# Reading the interface of a minibinder and a sugar transporter subunit

A methionine on a surface loop was the landmark of this site, offering a flexible, nonpolar side chain near an arginine and a pair of histidines. It belonged to the target, PTS sugar transporter subunit IIA from a Deltaproteobacteria bacterium.

Target sequence: MEICKELDTDRIFLNVPLTDKDAVLRFAAEAFAAGGIVADADKLYEGMVEREETMSTGIGKGLAIPHSASPDTKYPAVLVIRLAEPLDYDAIDGVPVGVVVALVAPEHDPDLHLQMLAHLARLCQHSDFMKTVQSSEDPERLLEKIRRIEEQIVFP

Starting minibinder, 88 residues: MNVKKFIKRVKKRLMKKVREGKYDAIKVAIVLVLLKEAANLLQPQGNPSEELVESFNQTLKDAIKEYGVDYDEFKKIVDEVIEELANE

Backbone model:
């Protein structure tokens, strides 16, 4: 189970000028749809909003991991957003969010969904992860660096 | 069951332990995000298979152990919240 197999340079967005949590969720849903991952951006957006209303995915230190299931996709997909300016995301530690790692997973495979979310959280909590995303100016180099971090987790 | 209400109550109890210095806030947040999604994924199943339920329980247990949350305390909190909601 590897996050980097479900992440593509076309789904790495750097210095994105968004102003609030709602704009982040809509951007992520629209980006997945534009990439052909889901057919219905509005439904994906609504699923992410519902999960955020249940409890914020701003898990601390400037990171959020919004997520939803979709009936439209056969495989999970991940995207990375580095915001131009950190914004209020109702994170558990009150710190503004500057990095968003979004996950969509197939609705028909809820086991895969939960396992992917758990692994994503592990990757994002690695001590080098946030520094790597915040310092990179090249999506291809960033993806390669994230892959190296993930290898340390997968092959302990 | 109302997942939003369930998670809010579990969160309240775990965050009390965080304020008391027992647990790290970020690690509790991760456990709560996983618990929330497990509840969201099981709710539409109606009658989920034993295999699915066991897989979810194992994923949560591994996360709870990894992030330093006492599993027995977590389970007690969850069970108490479920009982509270059943009596409302």
């Amino acid at each position: 189970m590897e996050i980097c197999k479900e992440l593509d340079t076309d789904r790495i967005f750097l210095n994105v000028p968004l102003t609030d949590k709602d704009a982040v969720l809509r951007f992520a849903a629209e980006a997945f749809a534009a990439g052909g991952i889901v057919a219905d951006a509005d439904k994906l957006y609504e699923g992410m909003v519902e999960r955020e209303e249940t409890m914020s995915t701003g898990i601390g230190k400037g990171l959020a991991i919004p997520h939803s299931a979709s009936p439209d996709t056969k495989y999970p997909a991940v995207l990375v957003i580095r915001l131009a300016e950190p914004l209020d995301y109702d994170a558990i530690d009150g710190v503004p969010v500057g990095v968003v790692v979004a996950l969509v997973a197939p609705e028909h495979d809820p086991d895969l969904h939960l396992q992917m979310l758990a692994h994503l959280a592990r990757l994002c909590q690695h001590s080098d992860f946030m520094k790597t995303v915040q310092s990179s100016e090249d999506p291809e180099r960033l993806l390669e660096k994230i892959r190296r971090i993930e290898e340390q987790i997968v092959f302990p | 069951m109302n997942v939003k209400k369930f998670i809010k109550r579990v969160k309240k109890r775990l965050m009390k332990k965080v304020r008391e210095g027992k647990y790290d806030a970020i690690k509790v947040a991760i456990v709560l995000v996983l618990l929330k999604e497990a509840a969201n994924l099981l709710q539409p199943q109606g009658n989920p298979s034993e295999e699915l339920v066991e897989s979810f329980n194992q994923t949560l247990k591994d996360a709870i152990k990894e992030y330093g949350v006492d599993y027995d305390e977590f389970k007690k909190i969850v069970d108490e919240v479920i009982e509270e909601l059943a009596n409302e």

All structures and binding changes described here were computational predictions, not experimental observations.

The binder's second helix ran across the site, meeting the target's M55, its polar group of R51, H67 and H113, and a nonpolar patch formed by L114, L117 and A118. Helices 1 and 3 supplied flanking contacts. A script chose the mutations, and each candidate was built on and compared with the best design so far, called the parent.

## 1. I7M

Binder I7, in helix 1, rested against target M55. In the prediction, I7M seemed unfavorable to binding, and the parent was kept.

The methionine still reached M55, while contacts shifted elsewhere, including the loss of one between binder L41 and target L114. The local contacts did not explain the decline.

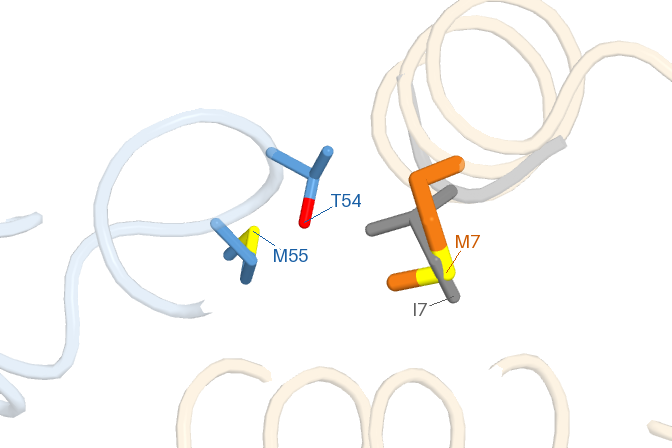
I7M beside target T54 and M55, with the old side chain in gray, the new one in orange and target residues in blue. In every panel, a dashed line is a polar contact in that particular model; the discussion ignores those that don't recur across predictions.

## 2. L34K

Binder L34, in helix 2, lay against target L117 and A118. What L34K did, basically, was reduce predicted binding sharply, so it was discarded.

No reliable pose emerged. A likely reason was the cost of stripping water from a charged lysine to set it against a nonpolar patch.

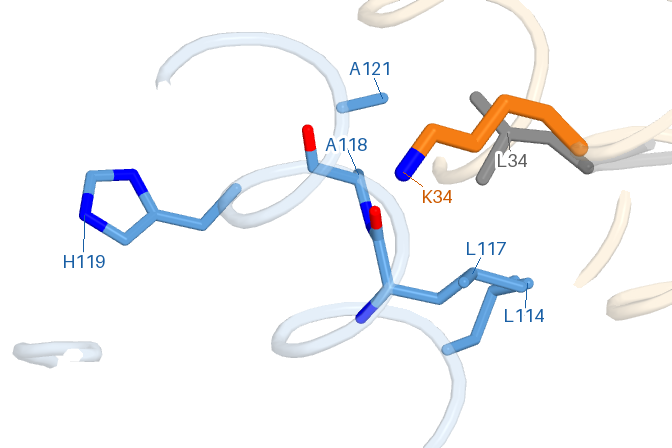
L34K overlaid on the parent's pose, near target L114, L117, A118 and A121.

## 3. I7L, L34A and S55R

In the parent, I7 touched target M55, L34 touched target L117 and A118, and S55 in helix 3 hydrogen-bonded to target D111. This candidate was predicted to associate far less readily than the parent and was dropped.

It could not be placed with confidence. Alanine may have left a hollow where leucine had fitted, although the other mutations could also have contributed.

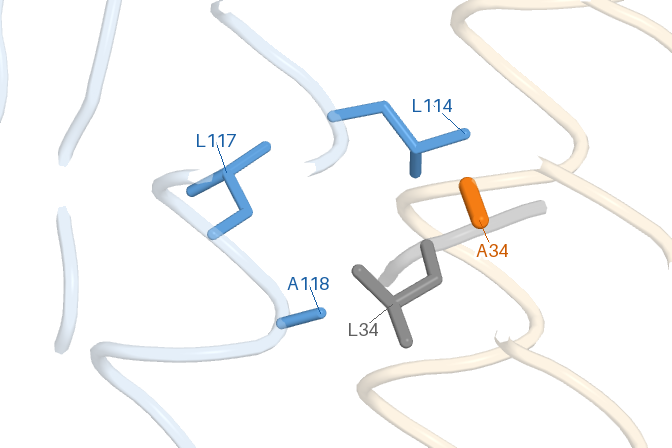
L34A with target L114, L117 and A118.

## 4. K4R, K36R and E37N

Binder K4, in helix 1, touched target T54. In helix 2, K36 hydrogen-bonded to target H67 and the backbone of R51 and M55, while E37 formed a salt bridge with target R51 and a hydrogen bond with H67. The combination was worth a look because it greatly impaired modelled binding. The parent stayed.

R4 only grazed the target. N37 hydrogen-bonded to target H113 but lost the salt bridge, and R36 gave up the backbone bonds while bringing positive charge near target R51. Exchanging attraction for repulsion probably hurt.

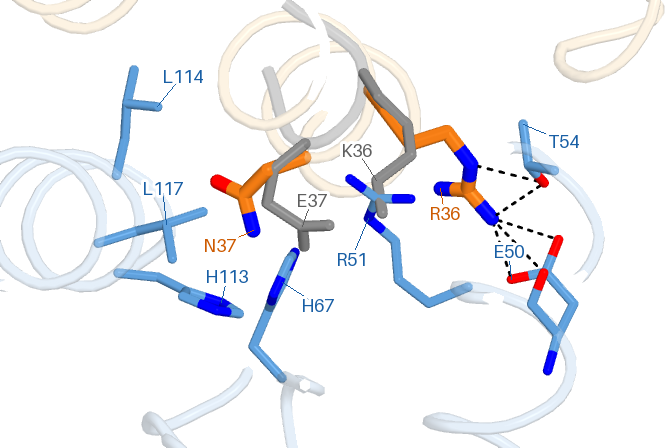
E37N and K36R among target R51, T54, H67 and H113.

## 5. L32V, V33R and Y67V

Binder L32 and V33, in helix 2, both pressed against target M55, while Y67 in helix 3 brushed target A121 and R122. Relative to the parent, computed binding deteriorated severely, and nothing was retained.

V32 and R33 still touched M55, and R33 hydrogen-bonded to the target backbone at M55 and S56. However, binder K4 and I7 lost their packing, and K36 lost its bond to the target's R51 backbone. The long arginine may have displaced its neighbors.

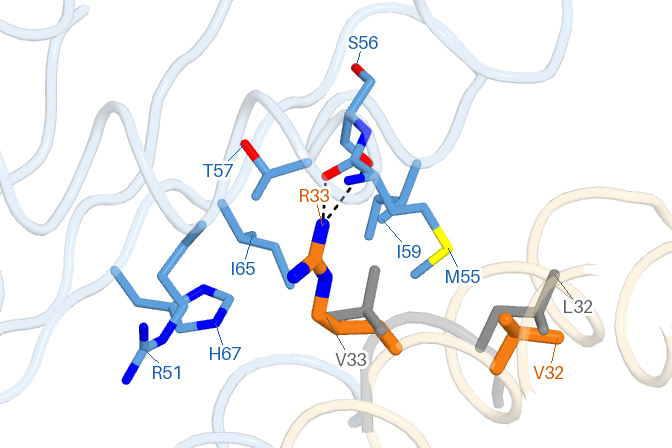
V33R and L32V near target M55, S56, I59 and H67.

## 6. L34Y

This mutation put an aromatic ring in place of the binder leucine that met target L117 and A118. The variant was predicted to be a much weaker binder and was set aside.

Its bound arrangement was uncertain. Together with the lysine and alanine candidates, this suggested a snug space suited to a medium-sized, nonpolar side chain.

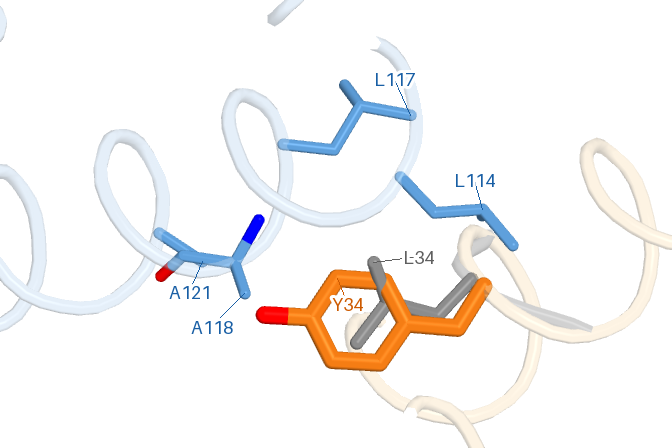
L34Y with target L114, L117, A118 and A121.

## 7. L32Q, L41M and Y67F

Binder L32 touched target M55, L41 in helix 2 nestled among target P110, H113 and L114, and Y67 skimmed target A121 and R122. Together the mutations seemed strongly unfavorable to predicted binding, so the parent remained.

Q32 still met M55, F67 settled against A121 and R122, and binder K4 gained a salt bridge to target E53. But M41 no longer reached L114, and binder I7 left M55. Those losses, with a polar amide beside the target's methionine, plausibly outweighed the gains.

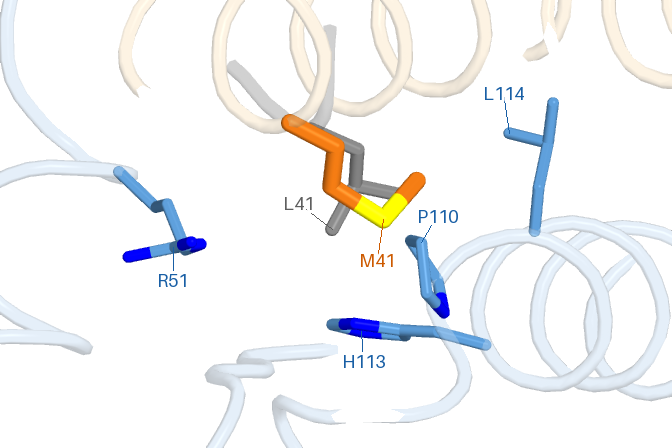
L41M with target R51, P110, H113 and L114.

## 8. K4E, E37P and Y67K

Binder K4 lay against target T54, E37 engaged target R51 and H67, and Y67 lightly touched target A121 and R122. These mutations cut expected binding drastically and were rejected.

No dependable complex was obtained. Proline cannot form the salt bridge and tends to disrupt helices, making E37P the leading suspect, though it was not tested alone.

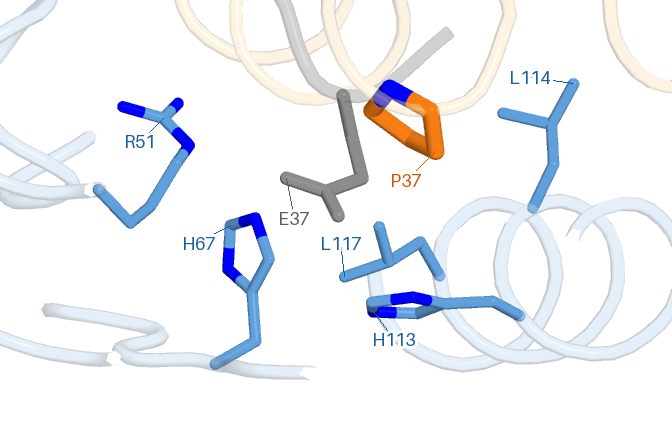
E37P among target R51, H67, H113 and L117.

## 9. L41F, S55A and T59Q

Binder L41 contacted target P110, H113 and L114. In helix 3, S55 hydrogen-bonded to target D111 and T59 touched target L114. The candidate was modelled as associating much less readily than the parent, which was kept.

F41 retained only P110, and A55 made no lasting contact. Q59 kept L114 and bonded to D111, but binder A38 and L52 lost their packing. The bulky ring may have wedged this end of the interface apart.

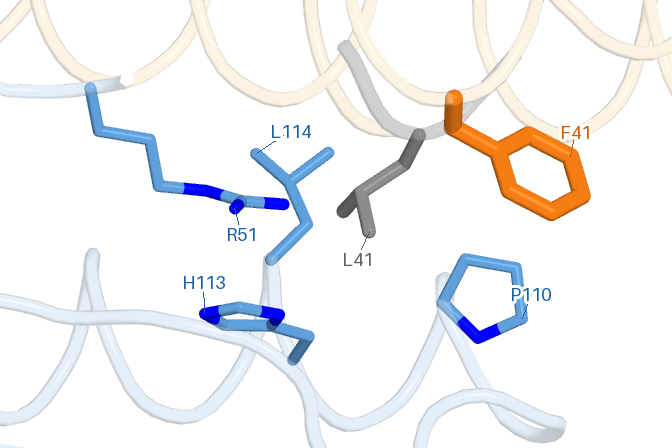
L41F with target R51, P110, H113 and L114.

## 10. V3I

Binder V3, in helix 1, made only glancing contact with target T54. V3I deserved attention because it improved predicted binding, and this candidate became the parent.

Isoleucine likewise just grazed T54, but binder E37 gained a hydrogen bond to target H113. The extra carbon may have adjusted how the binder sat, since no direct contact explained the gain.

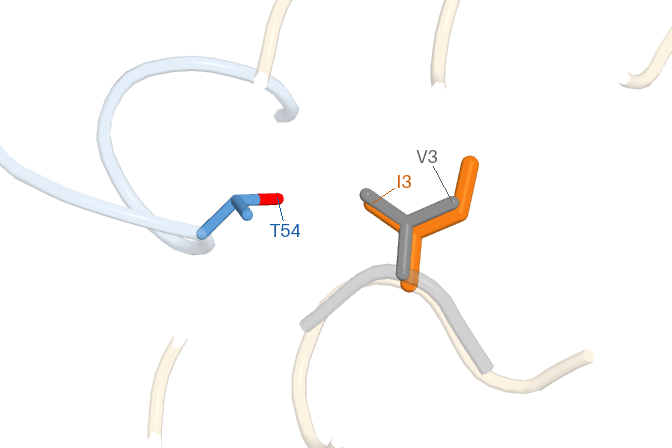
V3I beside target T54.

## 11. I3M

The binder's new I3, at the fringe of target T54, became methionine. Relative to the parent, computed binding deteriorated greatly, so I3 was kept.

M3 remained peripheral. Despite some new packing elsewhere, binder M15 lost target I92, and the hydrogen bonds from binder E37 to target H113 and binder K36 to target H67 disappeared. Position 3 again appeared to act indirectly.

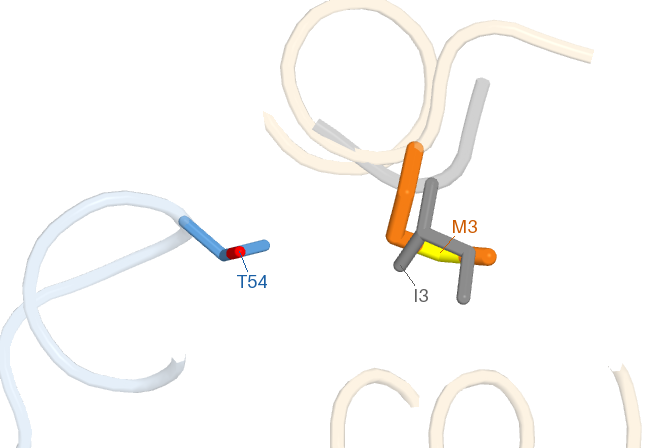
I3M beside target T54.

## 12. A25I, N40F and T59V

In binder helix 2, A25 scarcely reached target I92 and N40 touched target R51. In helix 3, T59 met target L114. This variant was predicted to be a stronger binder, and all three mutations were carried forward.

I25 contacted target I92 and D93, F40 spread over target E50, R51 and T54, and V59 kept L114. Binder K36 gained packing with R51 but lost its bond to target H67. Greater nonpolar coverage probably helped, although no single mutation could be credited.

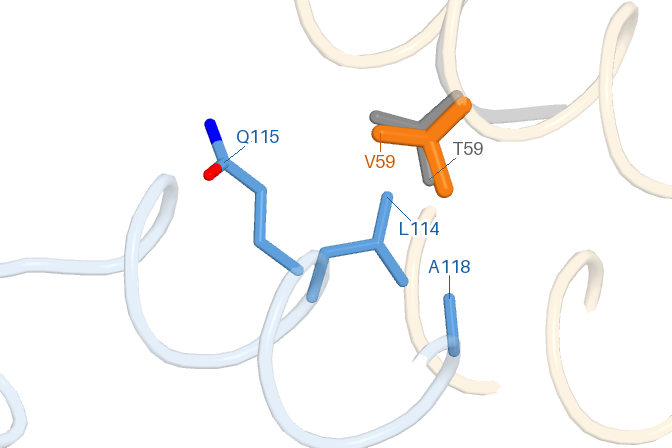
T59V with target L114, Q115 and A118.

## 13. K76S

Binder K76, in helix 4, had no persistent contact with the target. K76S seemed essentially inconsequential for predicted binding and was not adopted.

Serine made no lasting contact either, presumably because this position lay outside the interface.

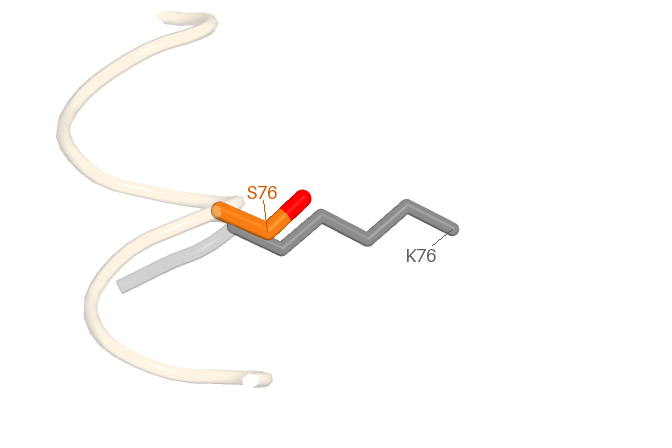
K76S, with no target residue near enough to be drawn.

## 14. N2D, I7M and K76S

Binder N2, in a loop, and K76 had no stable target partners, while I7 now touched target T54 and M55. These mutations basically left modelled binding as it was, and the parent stayed.

M7 kept both partners, D2 and S76 found none, and binder K36 gained packing against M55. Methionine was apparently tolerable in this setting.

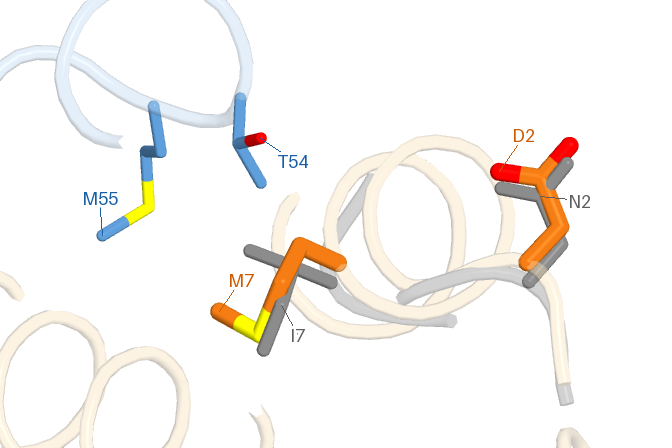
I7M and N2D with target T54 and M55.

## 15. I7M, P44A and I64A

Binder I7 lay against target T54 and M55, whereas P44 in helix 2 and I64 in helix 3 had no consistent target contact. The candidate was predicted to associate more readily than the parent and replaced it.

M7 kept the same partners, and neither alanine engaged the target. Binder K36 gained contact with target M55, and binder Q45 with target P110. Removing proline may have regularized the end of helix 2 and positioned Q45. No mutation was isolated, and the earlier results gave little reason to credit I7M alone.

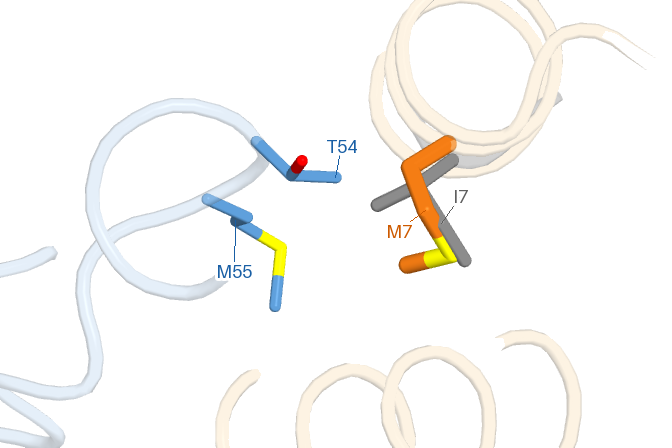
I7M with target T54 and M55.

## The resulting design

Candidate 15 was the overall best, carrying V3I, I7M, A25I, N40F, P44A, T59V and I64A. It was predicted to bind far better than the starting design, with a confidently modelled interface.

Final sequence: MNIKKFMKRVKKRLMKKVREGKYDIIKVAIVLVLLKEAAFLLQAQGNPSEELVESFNQVLKDAAKEYGVDYDEFKKIVDEVIEELANE

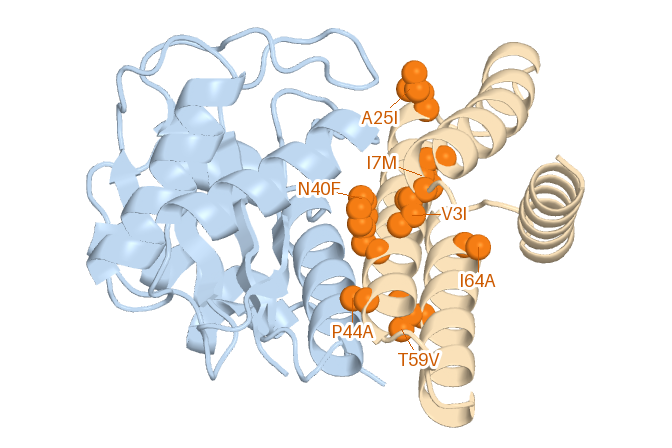
The final complex, with the target in pale blue, the binder in pale orange and side chains that differ from the start as orange spheres.

## What the target wanted from a binder

The predictions favored keeping the center of binder helix 2 intact. That meant nonpolar L32 and V33 against target M55, leucine at 34 against target L117 and A118, and leucine at 41 among target P110, H113 and L114. It also meant lysine at 36 for the target backbone and glutamate at 37 for target R51, H67 and H113. Of these positions, only 34 was tested alone. In helix 3, the best design retained polar links from S55 to target D111 and from E66 to target R122.

Predicted gains came around the edges: isoleucine at binder position 3, nonpolar residues at 25, 40 and 59 as a group, and M7 together with A44 and A64. The predictions argued against lysine or tyrosine at 34 and methionine at 3. Less directly, they argued against arginine at 33 or 36, loss of the acid at 37, and methionine or phenylalanine at 41, even when such candidates made new contacts.